Side-chain changes in a nanobody designed against an Actinomycetota toxin

A surface that mixes exposed hydrophobic side chains with charges of both signs poses a double problem: a binder must cover the former without leaving the latter buried and unpaired. The site considered here, on the toxin component of an Actinomycetota toxin-antitoxin system, was of this kind, and the binder was a nanobody. All structures and rankings were computed, so they describe the predicted quality of an interface and were not tested by experiment.

Target sequence (possibly a single domain): MASERVFVLDQVPQRHPNVTKDDAATAWNHCLACTPAFDKDPDRYIAIGIDGKGRYVELVVIRKPGGLWLVIHAQTPPEQDIKRRLGFGRGN

Starting nanobody: QVQLQESGGGLVQAGGSLRLSCAASGNNLVDLEMGWYRQAPGKEREFVAAIGTSGDTEYADSVKGRFTISRDNAKNTVYLQMNSLKPEDTAVYYCASFNPDYWGQGTQVTVSS

Backbone model:
């Protein structure tokens, strides 16, 4: 995805201080697995990416108008149910 | 129940400057991530700038270095300073909050060559 912007909400480092805004943005920009969170919000995605520290980071992002991705949640390591939903780690 | 009202739009010559304001009523903006979008006729709405509650900012590439978003929590207002305006900046500019989503009604900016 070329030239799109990422904005990370302050709640990310507030809730998970070991993941900075730069870590979360880097992980989204290096997304390894991503799927829509289909339920009631087609603009919401769950993902796993790699940050600049080499950690797998679980992400929740929202697609906003005008080429913006909004990161509303990030944590490391990813939860097992999120890994399962993304098919992440199978065959390891 | 946040109501957002933009002001400061108008007609300006290329190379000129305008400052847009976004005033909130009903609630304080201090706890909201805020931003500006724009939409030219026949185009999709485009992200312009965002500002976090701690003051961190993000800009679209097309406006970086020319536009500055800021907030004045004492006045419950967010600003967009637009410098070095170009005809391609002509659009309706919308103030918005991100989480939750509230939108203003928009203010027209027209940049003549």
């Amino acid at each position: 995805m070329a030239s799109e912007r990422v904005f990370v909400l302050d709640q990310v480092p507030q809730r998970h201080p070991n993941v900075t805004k730069d870590d979360a943005a880097t992980a989204w920009n290096h997304c390894l697995a991503c799927t829509p969170a289909f339920d009631k919000d087609p603009d919401r995605y769950i993902a796993i990416g790699i940050d600049g520290k080499g950690r797998y980071v679980e992400l929740v992002v929202i697609r906003k108008p005008g080429g913006l991705w909004l990161v509303i949640h990030a944590q490391t390591p990813p939860e097992q149910d999120i890994k399962r939903r993304l098919g992440f780690g199978r065959g390891n | 129940q946040v109501q957002l009202q933009e002001s400061g739009g108008g007609l300006v010559q290329a190379g000129g400057s305008l400052r847009l304001s976004c005033a909130a009523s009903g609630n304080n903006l201090v706890d909201l991530e805020m931003g500006w979008y724009r939409q030219a006729p026949g185009k999709e709405r485009e992200f312009v700038a965002a500002i976090g509650t701690s003051g961190d900012t993000e800009y679209a590439d097309s406006v970086k270095g020319r536009f500055t978003i800021s907030r004045d929590n004492a006045k419950n207002t967010v600003y967009l300073q637009m410098n070095s305006l170009k005809p391609e900046d002509t659009a309706v500019y919308y103030c918005a909050s991100f989480n939750p989503d509230y939108w203003g009604q928009g203010t027209q900016v027209t940049v003549s060559s």

Residues were numbered sequentially along each chain, without an antibody numbering scheme. Every mutation was in the nanobody, and each mutant was built on and compared with the template, the best design up to that point. In the starting model, CDR2 lay against target R5, F7, D10 and K21, while CDR3 met target L9, K64, L68 and L70.

I51W enlarged a CDR2 residue that only grazed target F7. The mutant ranked lower, and no reliable binding pose was predicted. This position usually points into the nanobody core, where tryptophan may have disturbed the base of the loop.

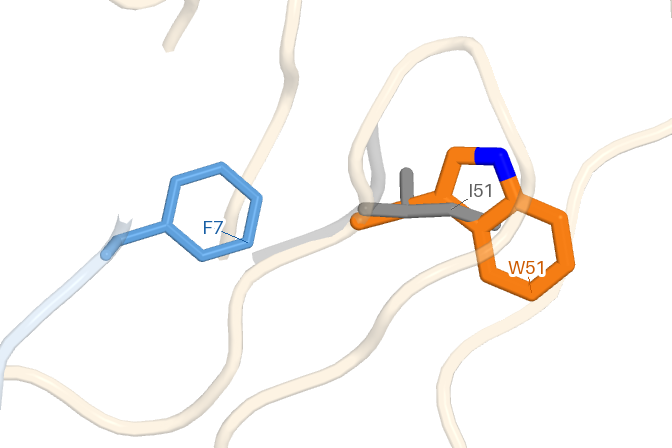
I51W near target F7, with the old side chain in gray, the new one in orange and target residues in blue. These views use one predicted model apiece and draw its polar contacts as dashes; the discussion ignores those that don't recur across predictions.

A50W placed the same large ring on the neighboring CDR2 position, where alanine packed against target F7. It ranked lower than the template. The complex could not be modelled with confidence, plausibly because F7 already lay close enough to touch a methyl group and left little room for an indole.

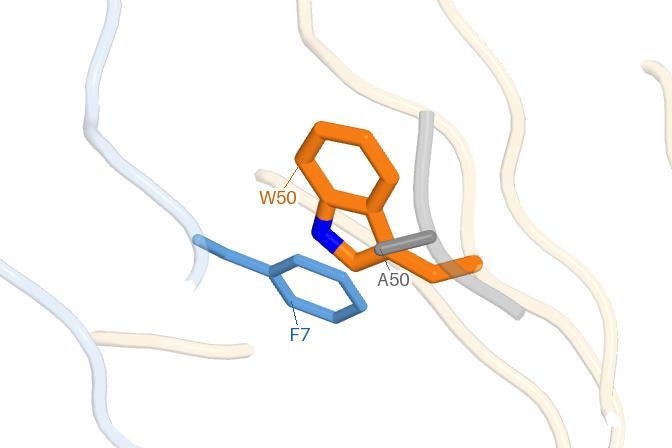
A50W beside target F7.

I51R and E58Q were combined in CDR2. I51 had little contact with the target, whereas E58 rested on target R5 and F7 and formed a salt bridge with R5. The pair ranked lower and gave no dependable pose. Either a buried arginine or the loss of the charge pair could have been responsible.

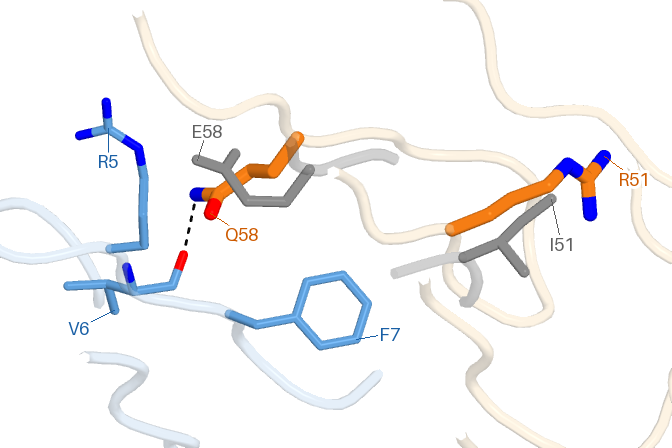
I51R and E58Q with target R5, V6 and F7.

S54K and N99L altered a CDR2 serine that hydrogen-bonded to target D10 and a CDR3 asparagine that lay against target L9. This mutant ranked higher and became the template. K54 made only glancing contact with D10, L99 still packed against L9, and framework W103 now reached target P65. Leucine probably suited its nonpolar neighbor better than an amide did, although the two mutations were not separated.

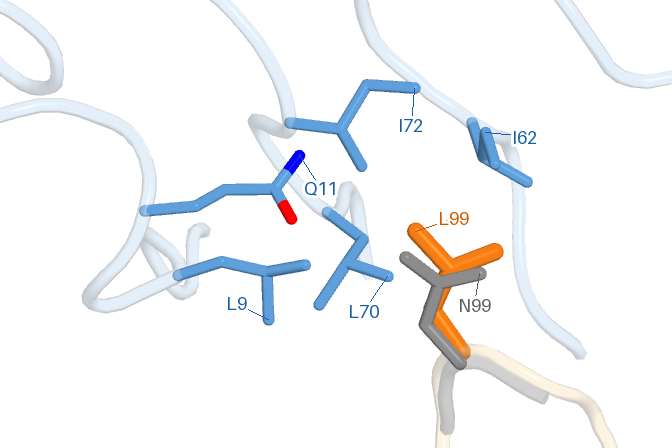
N99L among target L9, Q11, I62, L70 and I72.

G52W, K54N and D101Q replaced a CDR2 glycine just within reach of target F7 and D10, the lysine skirting D10, and a CDR3 aspartate salt-bridged to target K64. The mutant ranked far lower. With no trustworthy pose the cause remained open, but crowding at position 52 and loss of the salt bridge were both plausible.

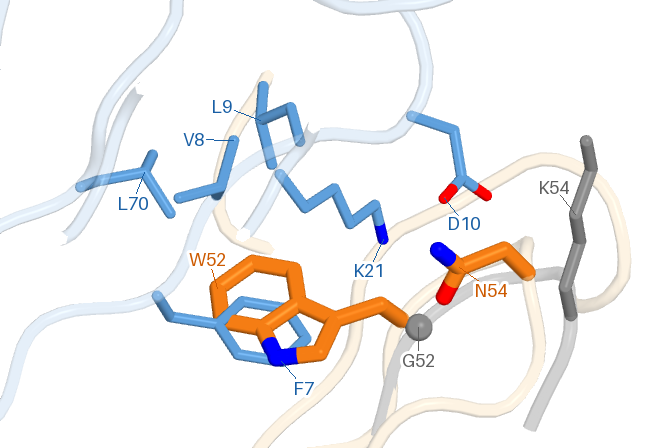
G52W and K54N, laid onto the template pose, near target F7, L9, D10 and K21.

F98H changed a CDR3 ring that contacted target F7, K64, L68 and L70, with a backbone hydrogen bond to K64. The result ranked lower. Histidine kept that bond and the packing on K64 and L70 but lost F7 and L68, suggesting that a smaller, more polar ring covered this hydrophobic patch less well.

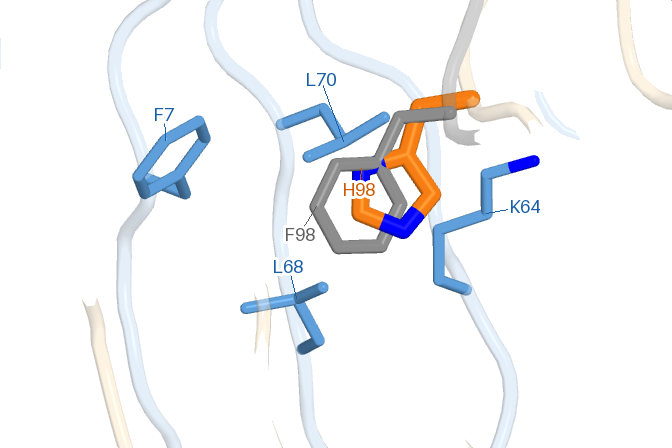
F98H with target F7, K64, L68 and L70.

K54T, F98Y and L99Q together changed the lysine near target D10, the same central phenylalanine, and the leucine on target L9. This combination also ranked lower. T54 scarcely reached D10, Y98 lost target F7 and the backbone bond to target K64, and Q99 lay against target L9 and I72. Added polarity in CDR3 may have been unfavorable, but no single mutation could be blamed from this mutant alone.

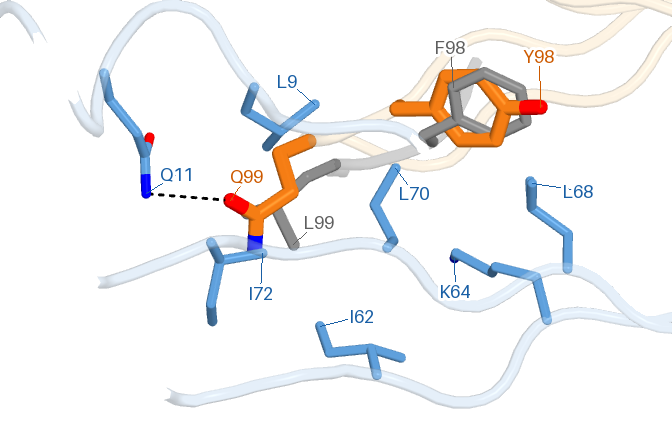
F98Y and L99Q with target L9, K64, L68, L70 and I72.

E33R, Y59D and D101E spanned the CDRs. E33 in CDR1 packed against target F7 and L9 and hydrogen-bonded to the backbone of target D10, despite lying near its negative charge. Y59 in CDR2 made a backbone hydrogen bond to target R5, and D101 paired with target K64. The mutant ranked far lower, and its placement on the target was uncertain. Arginine may have been too bulky beside F7 and L9, or the longer glutamate may have misaligned the salt bridge.

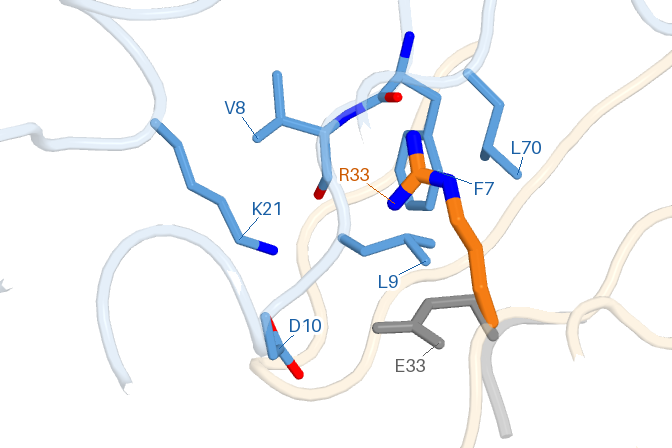
E33R, laid onto the template pose, with target F7, L9 and D10.

Y59S removed the ring from the residue whose backbone bonded to target R5. The ranking was essentially unchanged, and the template was retained. Serine preserved the bond, as expected for a main-chain interaction, while the contact between W103 and target P65 disappeared at no evident cost.

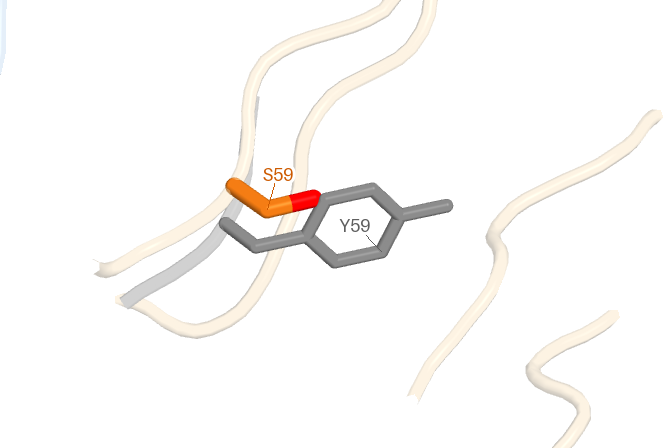
Y59S, with no target residue close enough to be drawn.

Y59T put a branched side chain at the same backbone contact with target R5. It ranked about level with the template. Threonine only brushed R5, which suggested that even the hydrogen bond contributed little.

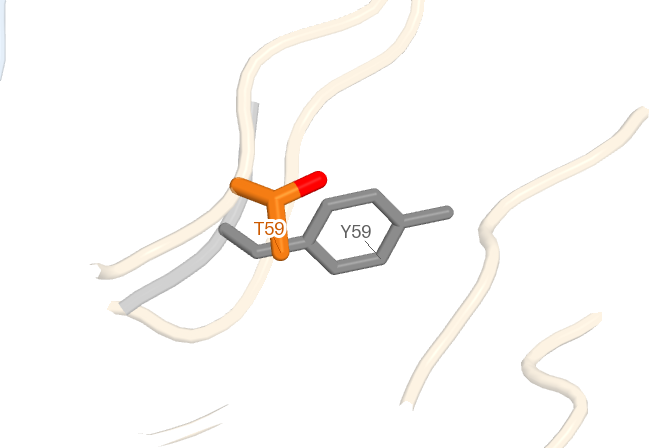
Y59T, with no target residue near enough to appear.

L99S shortened the CDR3 side chain that rested on target L9. This single mutation ranked far lower and left no convincing pose. Serine was presumably too small and polar to cover the hydrophobic surface, which supported a role for leucine in the earlier gain from S54K and N99L.

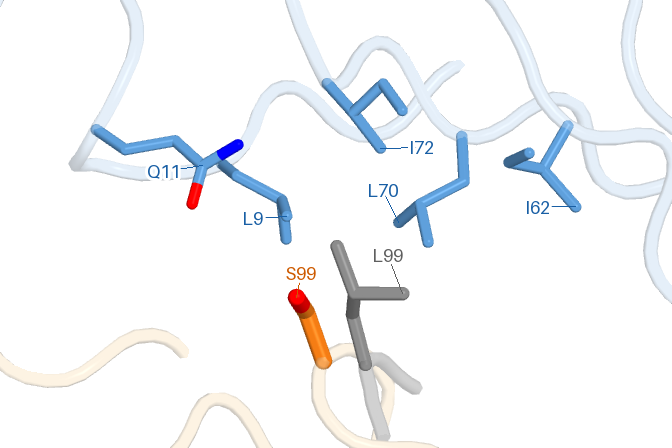
L99S facing target L9, Q11, I62, L70 and I72.

F98Y, now alone, added a hydroxyl to the ring contacting target F7, K64, L68 and L70. It ranked lower. Tyrosine again lost F7 and the backbone bond to K64, and a new backbone hydrogen bond between framework R45 and target G66 did not compensate. Both histidine and tyrosine had thus given up F7, consistent with a preference for a wholly nonpolar ring.

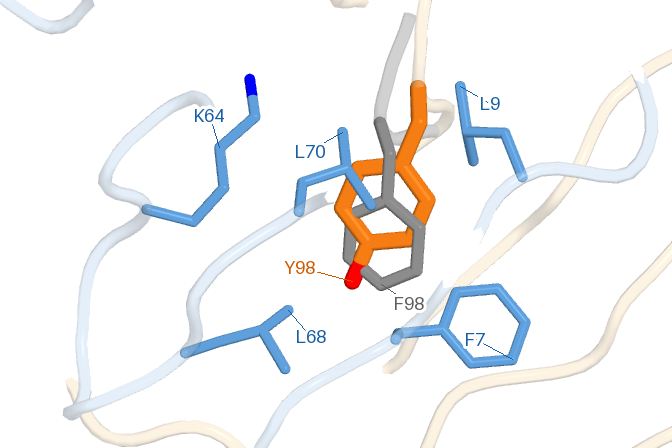
F98Y with target F7, L9, K64, L68 and L70.

E33R, G52N and K54S changed the glutamate on target F7 and L9 and the glycine and lysine at the edge of target D10. The mutant ranked far lower, with no credible pose. Serine had been accommodated at position 54 in the starting design, so suspicion fell mainly on the other mutations. E33R had now appeared in two large losses, though never alone.

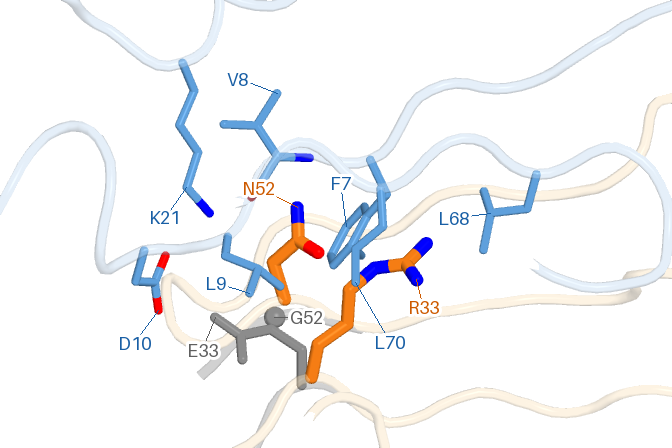
E33R and G52N, laid onto the template pose, near target F7, L9, D10 and K21.

Y59D on its own introduced a negative charge at the backbone contact with target R5. Its ranking was comparable to that of the template. The bond persisted, no salt bridge formed, and W103 again left target P65. The earlier large loss that included Y59D therefore probably arose from E33R, D101E or both.

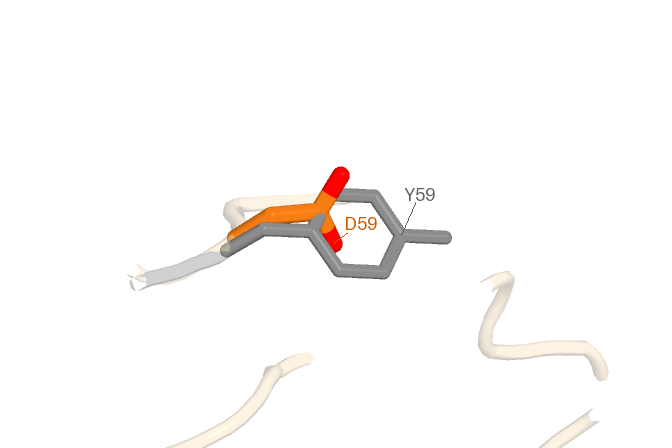
Y59D, with no target residue within drawing distance.

E58P, Y59W and D101N replaced the acids paired with target R5 and K64, along with the tyrosine backbone-bonded to R5. This mutant ranked far lower. No pose could be assigned reliably. Neither salt bridge could survive these substitutions, and proline may also have distorted the nanobody strand, but the effects could not be disentangled.

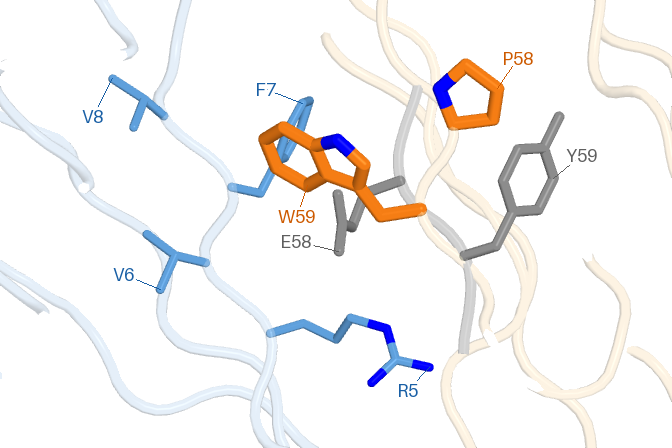
E58P and Y59W alongside target R5, V6, F7 and V8.

G52S gave a small side chain to the glycine that lightly touched target F7 and D10. It ranked higher and was carried forward as the template. S52 hydrogen-bonded to D10, K54 settled against the same aspartate, and L99 gained contact with target L70. A short hydroxyl apparently reached the carboxylate within a space that may have been too tight for tryptophan or asparagine.

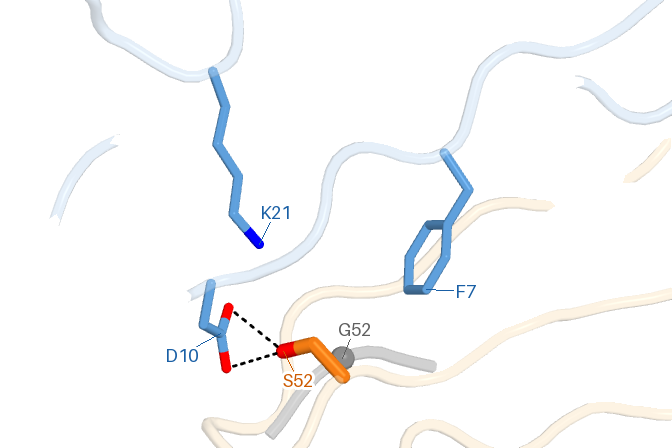
G52S with target F7, D10 and K21.

T53Q lengthened a CDR2 residue that hydrogen-bonded to target D10 through both backbone and side chain. The mutant ranked higher and replaced the template. Q53 retained only the backbone bond, so the contacts did not explain the gain.

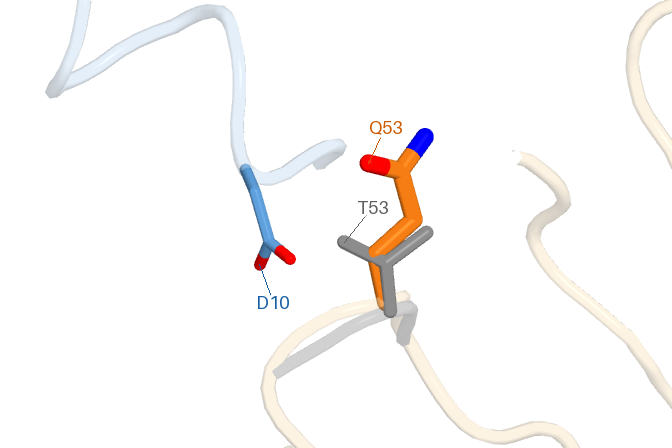
T53Q next to target D10.

L29I, E33D and K54R were introduced together. L29 in CDR1 had no persistent target contact, E33 packed against target F7 and L9 near the like charge of target D10, and K54 lay on D10 and bonded to it through the backbone. The combination ranked higher and was adopted. I29 remained out of contact, while D33 kept L9, released F7 and stayed near D10. R54 added a salt bridge to D10, despite approaching the positive target K21, and L99 reached target I62. The new charge pair was a plausible source of the gain, but none of the mutations was isolated.

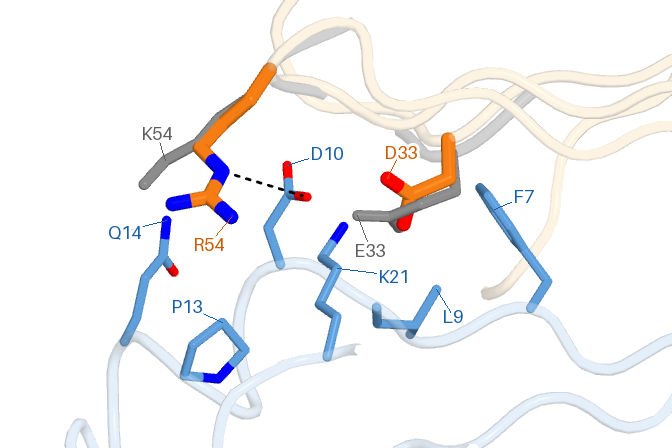
E33D and K54R with target F7, L9, D10, P13, Q14 and K21.

This mutant was the best design overall. It differed from the start by L29I, E33D, G52S, T53Q, S54R and N99L, ranked far higher, and had a confidently predicted interface.

Final nanobody: QVQLQESGGGLVQAGGSLRLSCAASGNNIVDLDMGWYRQAPGKEREFVAAISQRGDTEYADSVKGRFTISRDNAKNTVYLQMNSLKPEDTAVYYCASFLPDYWGQGTQVTVSS

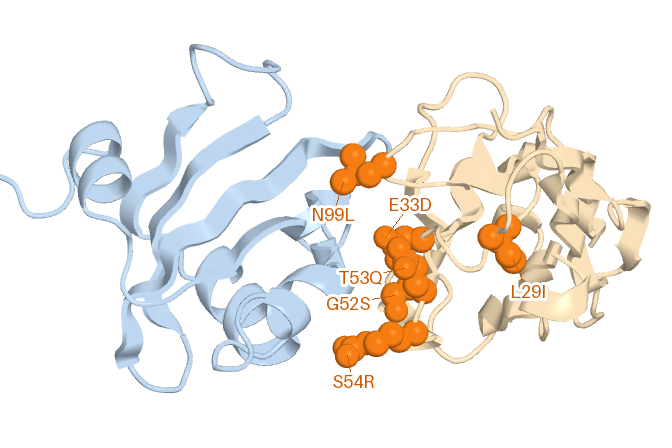
The whole final complex, with the target in pale blue, the nanobody in pale orange and the side chains that differ from the start as orange spheres.

Taken together, the predictions favored nonpolar cover for the hydrophobic patch formed by target F7, L9, I62, L68 and L70: phenylalanine at nanobody position 98, leucine at 99 and a small alanine at 50. Around target D10 they favored hydrogen-bond donors, namely serine at 52 and the backbone of 53 and 54, with glutamine preferred to threonine at 53 and arginine at 54 supplying a countercharge. The best model also paired nanobody E58 and D61 with target R5, D56 with target K21, and D101 with target K64. Every mutant that altered E58 or D101 ranked lower, though always with other mutations present. Position 59 tolerated serine, threonine and aspartate. The predictions argued against tryptophan at 50 or 51, polar rings at 98 and serine at 99, and, less certainly, against arginine at 33 or 51 and side chains larger than serine at 52.